# Fitting a minibinder to an arginine-rich face of aminopeptidase N

A surface crowded with arginines and lysines poses an awkward chemical problem. Its charges invite salt bridges, but the side chains are flexible and already well served by water, so a binder has to repay the cost of pinning them down. This site on aminopeptidase N from Saccharospirillaceae mixes such residues with tyrosines and glutamines, spread over helices, loops and the N-terminal stretch of the sequence.

The target sequence, which may be one domain of the enzyme: MKRDKQRVEGEQWSEEKLREYLDFNTYDGTDRDFHCLYRAYTRMNETTFAQFVELFKREGRNLNATNKEGQTLADLIRQHRQSQDYLNSLV

The starting 90-residue minibinder: SLVENRIEQLVDKVFHKVMAAPDGALVKETARIGGKTVSMIMRAYERKEVKTYIADVIIRAGSKTIERSTEFRIDQFADIYSEKIRKLLQ

Modelled complex:
């Protein structure tokens, strides 16, 4: 089995890069706010995610948007191990 | 693109299942992407001391198959596995 050996370097995200995450579209009818939050969760470390959530709120976006099962991002990721620092940002 | 969005949807479904499952539990998702059936079968083990997971994955796209063992943090999962699927669909 081939093992990946690359390390992901820590990086500071620019405001411009954070703002790109406000504008993702969905193709399946999922709420756009939920979609953007989830993409941020899976692509940002905890510190960057906290910065994004503050931007998201400042832009008037809905932190309580739900997926098709009626779960907010907080509801969904509470089920995930190692999600606590992300959950702490979703207030 | 539509293909890239379907890759990301498949990866997100697997991520949710594997992060919500007990260590070592196999999860599977399948989707039609780019005219091919793509499946991911994964199991993951938490490494609490370094806040990562080690996961074994089998990805099939049409007649092509890869098998990989990868260590990742939550914020690395989507990029790692979307790239693996993208490469397999080439």
């Amino acid at each position: 089995m081939k093992r990946d050996k690359q390390r992901v370097e820590g990086e500071q995200w620019s405001e411009e890069k954070l703002r790109e995450y406000l504008d993702f579209n969905t193709y399946d009818g999922t709420d756009r706010d939920f979609h953007c939050l989830y993409r941020a969760y899976t692509r940002m470390n905890e510190t960057t995610f906290a910065q994004f959530v503050e931007l998201f709120k400042r832009e008037g976006r809905n932190l309580n948007a739900t997926n098709k099962e009626g779960q907010t991002l907080a509801d969904l990721i509470r089920q995930h191990r190692q999600s606590q620092d992300y959950l702490n940002s979703l207030v | 693109s539509l293909v890239e969005n379907r890759i990301e949807q498949l990866v997100d479904k697997v991520f949710h299942k594997v992060m919500a499952a007990p260590d070592g539990a196999l999860v599977k998702e399948t989707a039609r992407i780019g005219g091919k059936t793509v499946s991911m079968i994964m199991r993951a083990y938490e490494r609490k001391e370094v806040k990562t997971y080690i996961a074994d994955v089998i990805i099939r796209a049409g007649s092509k198959t890869i098998e990989r063992s990868t260590e990742f943090r939550i914020d690395q999962f989507a990029d790692i596995y979307s790239e693996k699927i993208r490469k397999l669909l080439q």

All structures and binding outcomes here were computed, and none was measured. Each step made one or more substitutions in the best design so far, called the reference.

## Around the target's Arg81 and Gln82

Step 1 combined Phe15Leu and Glu46Gln, giving a poorer predicted binder. In the binder's first helix, Phe15 had rested against the target's Tyr41, Thr42 and His80, whereas leucine reached only Thr42. On the second strand, Gln46 preserved the glutamate's contacts with target Arg81 and Gln82. The missing aromatic ring was the more visible loss, but its effect could not be separated from removing the charge.

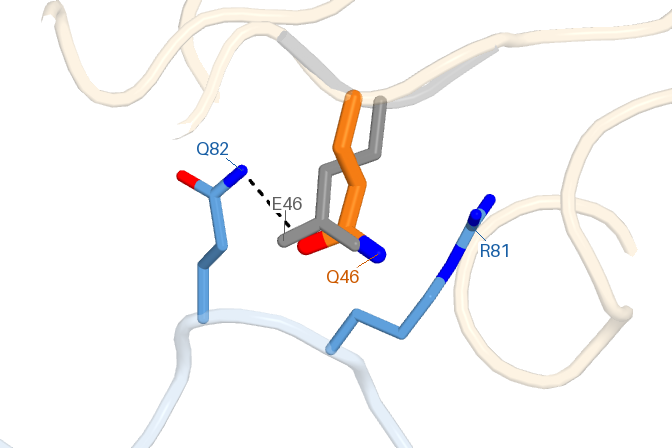
Glu46Gln is shown beside target Arg81 and Gln82, with the old side chain in gray, the new one in orange and target residues in blue. Only one of the repeated predictions is pictured each time, with dashes for its possible hydrogen bonds; the text counts only contacts that most of the models share.

## The second helix and the residues leading into it

In step 2, Pro22Ala and Asp75Trp were predicted to be tolerated, with no clear change. Binder position 22, in a loop, only grazed target Arg81 either way. In the second helix, tryptophan kept the aspartate's contacts with target Met44 and Asn45 and exchanged Arg43 for Glu9, while binder Ala21 and Asp79 lost their bonds to target Arg81 and Arg43, respectively. Gains and losses may have cancelled, and the pair was not kept.

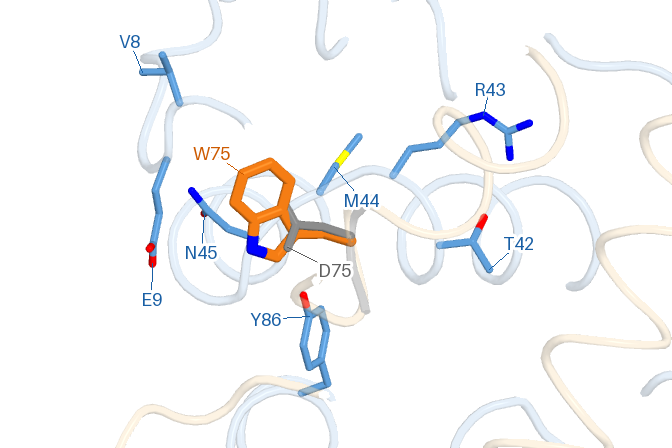
Asp75Trp is shown with target residues including Glu9, Arg43, Met44 and Asn45.

Arg73Glu, step 3, was predicted to destabilize the complex. The arginine, in the loop before the binder's second helix, had merely brushed target Val8. Glutamate formed salt bridges with target Arg3 and Arg7, although binder Thr70 lost its hydrogen bond to target Asp4. These contacts did not readily explain the result; perhaps the new ion pairs failed to repay the cost of shedding water.

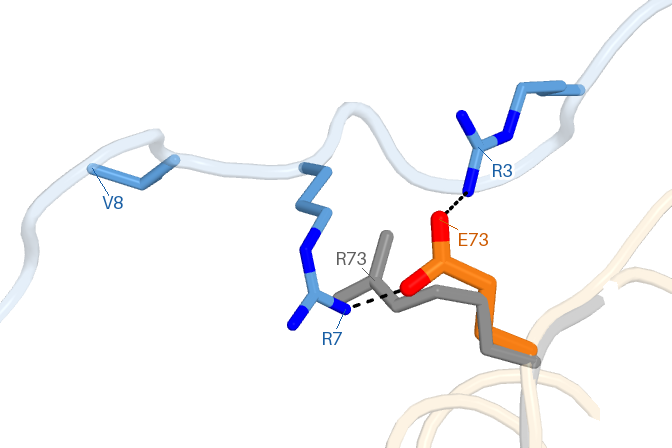
Arg73Glu appears beside target Arg3, Arg7 and Val8.

Step 4 introduced Ile74Lys, which was predicted to be advantageous. At the start of the second helix, isoleucine had lain against target Tyr41, Gln82 and Tyr86. Lysine stayed against both tyrosines and added hydrogen bonds to the Tyr41 backbone and to Tyr86, suggesting that this spot suited a hydrocarbon stem with a polar tip. Elsewhere, binder Glu46 gained a salt bridge to target Arg81 and binder Tyr53 a hydrogen bond to Gln82, while other links disappeared, including the bridge from binder Lys51 to target Asp85. This design became the reference.

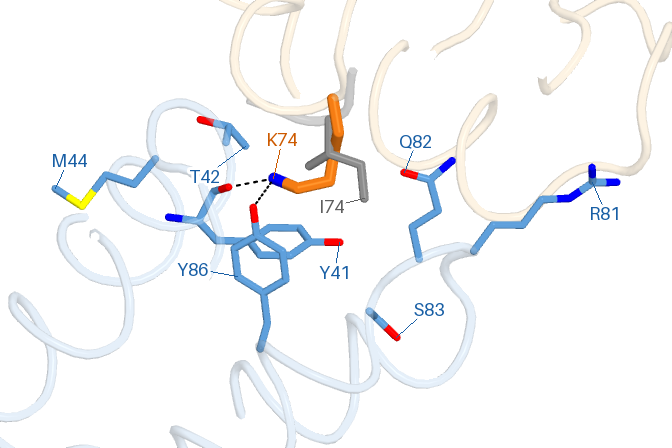
Ile74Lys is shown among target residues including Tyr41, Gln82 and Tyr86.

Ser69Arg and Arg73Tyr together made a better predicted binder in step 5. Position 69, on the binder's fourth strand, touched target Met1 before and after. Tyrosine settled against target Arg7, where the old arginine had only skimmed Val8 and Glu9. Binder Asp75 also gained a salt bridge to Arg7, and binder His16 reached target Gln79. The ring may have held Arg7 in a useful position, though neither substitution was tested alone. Both were carried forward.

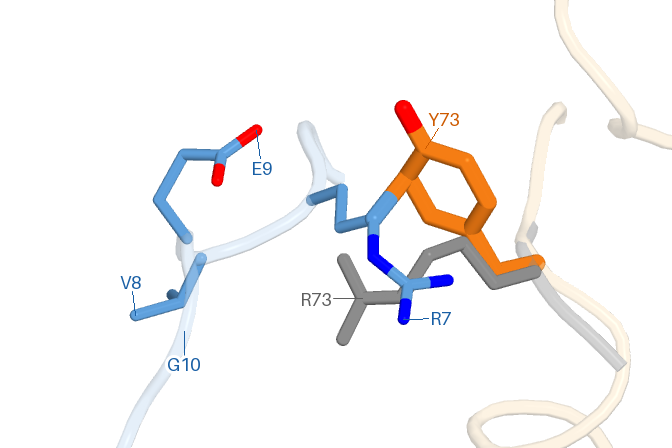
Arg73Tyr is shown alongside target Arg7, Val8, Glu9 and Gly10.

## The first helix, the adjoining loop and the third strand

Step 6, His16Asn, was predicted to stabilize the complex. Histidine had contacted target Leu76 and Gln79 and hydrogen-bonded to His80. The smaller asparagine instead lay against target Tyr38 and hydrogen-bonded to it. Binder Ala21 gained a backbone hydrogen bond to target Arg81, while binder Ala78 lost touch with Arg43. A compact amide plausibly let the first helix sit more comfortably, and Asn16 joined the reference.

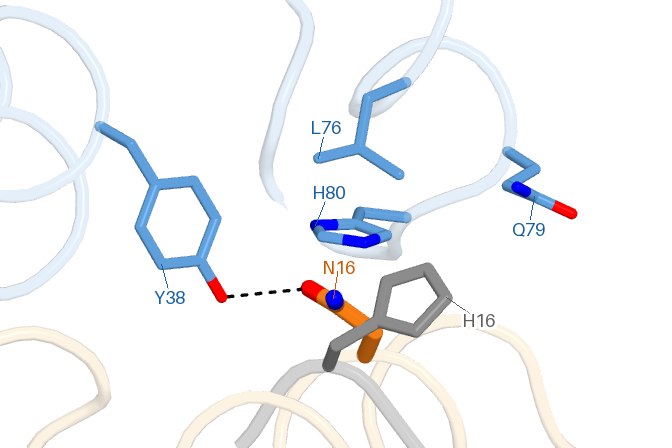
His16Asn is shown with target Tyr38, Leu76, Gln79 and His80.

Lys51Thr, in step 7, was predicted to be severely damaging. From the third strand, lysine had leaned on target Gln82 and formed a salt bridge with the target's Glu46, a different residue from the binder's Glu46. Threonine lost that bridge and scarcely reached Gln82. Bonds from binder Ala21 and Glu46 to target Arg81 also vanished, so the long, charged side chain seemed to support a wider network.

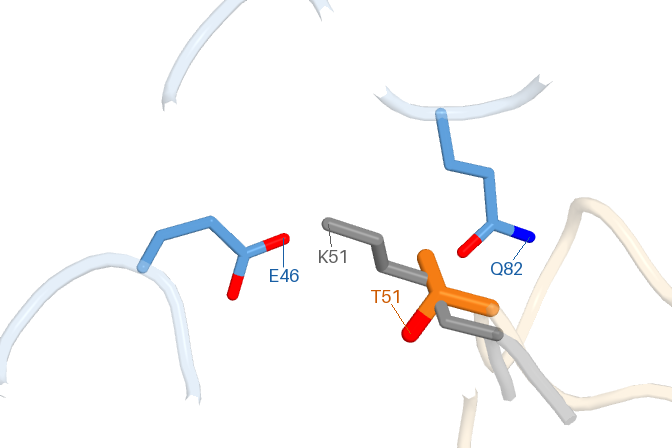
Lys51Thr appears beside the target's Glu46 and Gln82.

Step 8 tried Ala21Glu, which was predicted to be tolerated but brought no gain. This binder loop residue hydrogen-bonded to target Arg81 through its backbone in both versions, which probably explained why the side chain mattered little. Binder Glu46 lost its close fit against target Gln82, and the reference kept alanine.

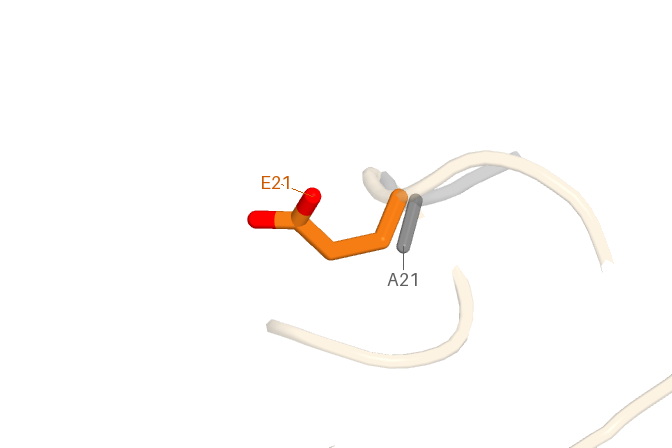
Ala21Glu is shown with no target residue near enough to be drawn.

Asn16Leu and Lys51Asn, paired in step 9, produced a far poorer predicted binder. Leucine touched target Tyr38 and Leu76 but could not make the asparagine's hydrogen bond. Asn51, like the threonine before it, lost the bridge to target Glu46 and only grazed Gln82. Binder Phe15 also slipped away from target His80. The resemblance to step 7 made the missing lysine a likely contributor, although the leucine's share remained unknown.

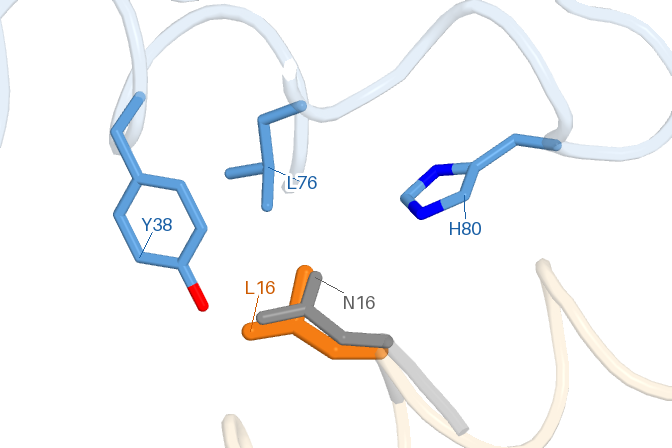
Asn16Leu is shown beside target Tyr38, Leu76 and His80.

Step 10 made two third-strand substitutions, Lys51Arg and Tyr53Phe, which were predicted to destabilize the complex greatly. The variant could not be placed reliably on the target, so its contacts were unknown. In the reference, Lys51 had paired with target Glu46 and Tyr53 had hydrogen-bonded to target Gln82. Arginine kept the charge in a bulkier form, and phenylalanine kept the ring without its hydroxyl. Either might have upset a closely fitted polar network.

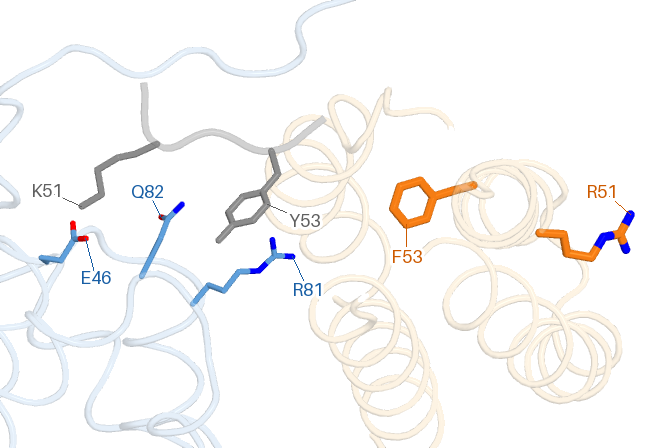
Lys51Arg and Tyr53Phe are laid onto the reference's pose near target Glu46, Arg81 and Gln82.

## Aspartates facing the target's Arg7 and Arg81

In step 11, Asp75Asn was predicted to be highly damaging. The second-helix aspartate had bridged to target Arg7 while resting against Arg43, Met44 and Asn45. With asparagine, no dependable binding arrangement emerged. Since the two side chains are nearly the same size, the lost negative charge was the likeliest cause. Tryptophan had been tolerated here in step 2, but that was in an earlier design, before the Arg7 bridge had formed.

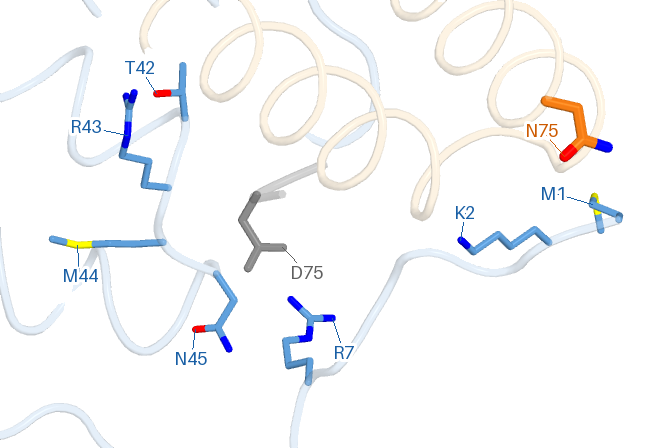
Asp75Asn is overlaid on the reference's pose among target residues including Arg7, Arg43, Met44 and Asn45.

Step 12 brought Asp23Pro and Tyr53Leu, and the result was a much poorer predicted binder. The binder's loop aspartate had formed a salt bridge with target Arg81, and Tyr53 had engaged neighboring target Gln82. Neither replacement side chain could supply those polar bonds, and proline might also have reshaped the loop. The variant's position on the target was too uncertain to check these ideas, and neither substitution was isolated.

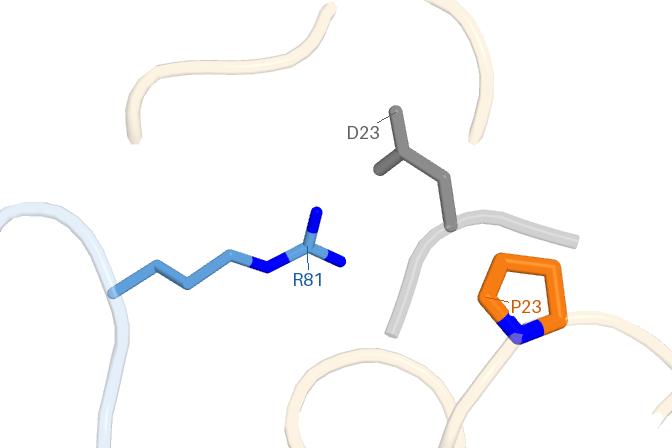
Asp23Pro is laid onto the reference's pose beside target Arg81.

Asp75Gln, in step 13, was predicted to destabilize the complex severely. Again the modelled placement was too doubtful to yield contacts. Glutamine offered more reach than asparagine, but still no charge with which to replace the bridge to target Arg7. Similar results from two neutral amides strengthened the inference that this reference depended on the carboxylate.

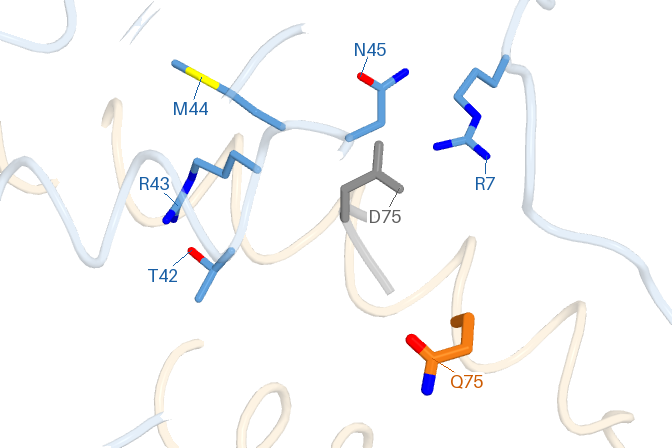
Asp75Gln is superimposed on the reference's pose with target Arg7, Thr42, Arg43, Met44 and Asn45.

Step 14 combined Phe15Leu with Asp75Gln and gave a far poorer predicted binder, with no trustworthy model of the complex. It removed both the ring that had lain against target Tyr41, Thr42 and His80 and the charge that had paired with Arg7. Because Asp75Gln alone had already caused a large predicted loss, the step revealed little about leucine except that it offered no rescue.

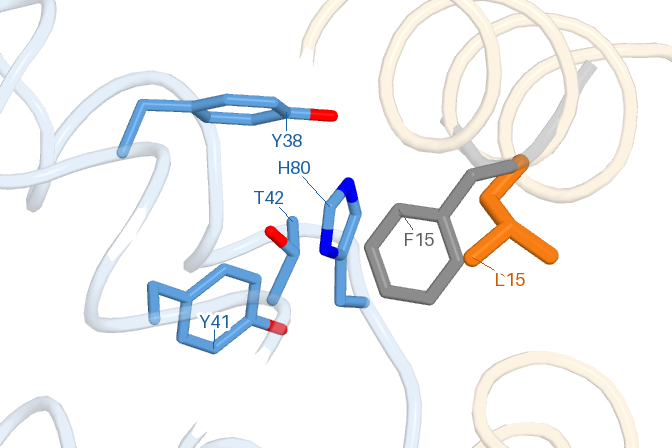
Phe15Leu is laid onto the reference's pose among target Tyr38, Tyr41, Thr42 and His80.

## The target's Arg43 and N-terminal stretch

Glu8Tyr and Gln76Glu, step 15, were predicted to be damaging. In the binder's first helix, Glu8 had bridged to target Arg39 and Arg43, whereas tyrosine made only a hydrogen bond to Arg43. In the second helix, Glu76 turned the glutamine's contact with target Lys5 into a salt bridge, but other binder residues lost contacts with target Met1, Arg3 and Asp4. The new ion pair apparently did not cover these losses, although the two substitutions could not be judged separately.

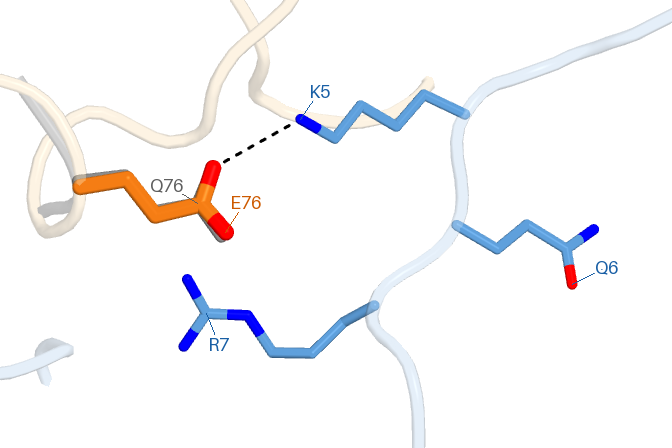
Gln76Glu appears beside target Lys5, Gln6 and Arg7.

With Asp79Phe, step 16 yielded a poorer predicted binder. The second-helix aspartate had formed a salt bridge with target Arg43, while phenylalanine merely brushed Lys5. Binder Lys74 also lost its hydrogen bond to target Tyr86. The ring seemed to find no snug surface that could compensate for the missing charge.

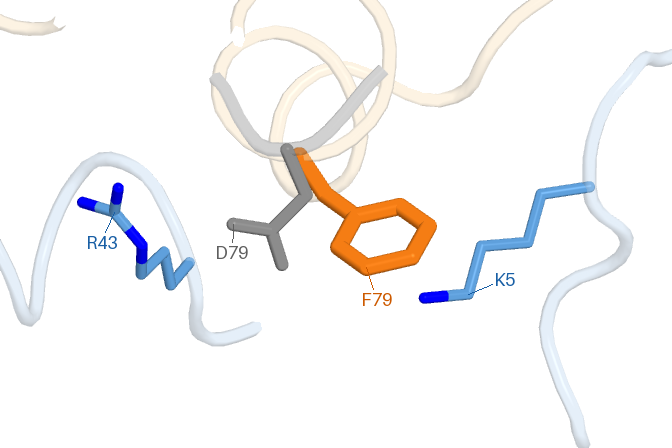
Asp79Phe is shown with target Lys5 and Arg43.

In step 17, Thr70Ile was predicted to be tolerated, leaving the design about level with the reference. Threonine, on the fourth strand, had rested against target Asp4, and isoleucine made no lasting target contact. Binder Glu46 also loosened against target Gln82. The threonine's contact probably contributed little, and the substitution was not adopted.

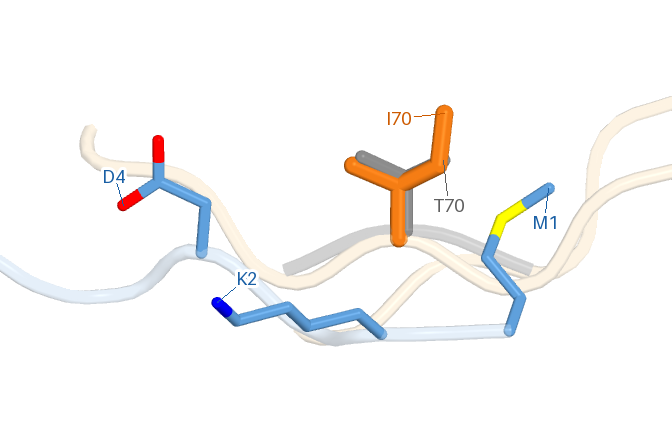
Thr70Ile is shown near target Met1, Lys2 and Asp4.

## The interface as a whole

The best design overall was the reference established in step 6, carrying His16Asn, Ser69Arg, Arg73Tyr and Ile74Lys. It was a far better predicted binder than the starting design, and its interface was modelled with confidence.

Its sequence: SLVENRIEQLVDKVFNKVMAAPDGALVKETARIGGKTVSMIMRAYERKEVKTYIADVIIRAGSKTIERRTEFYKDQFADIYSEKIRKLLQ

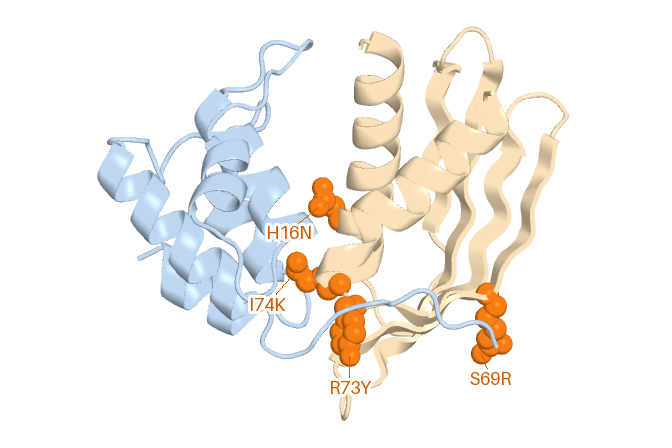
The whole final complex is shown with the target in pale blue, the binder in pale orange and the side chains that differ from the start as orange spheres.

The predictions favored acidic binder residues placed against particular target arginines. Asp75 facing Arg7 and Asp79 facing Arg43 had the most direct support. Glu8, facing Arg39 and Arg43, and Asp23 and Glu46, facing Arg81, fitted the same pattern but were only changed alongside other residues. On the third strand, the predictions strongly favored Lys51 reaching the target's Glu46, with less direct support for Tyr53 hydrogen-bonding to target Gln82.

Near the target's tyrosines, the preferred side chains combined close contact with hydrogen bonding: a small amide at binder position 16 for Tyr38, and a lysine at 74 for Tyr41 and Tyr86. Aromatic rings appeared to suit positions 15 and 73, the latter together with Arg69, though both readings rested on paired substitutions. Positions 21 and 70 each tolerated the one change tried.

The predictions argued against shortening binder Lys51, neutralizing Asp75 once it had paired with target Arg7, or trading the Asp79 bridge for a hydrophobic ring. They also discouraged adding acid wherever the target was basic, since designs with glutamate at binder position 73 or 76 gained salt bridges and were still poorer predicted binders.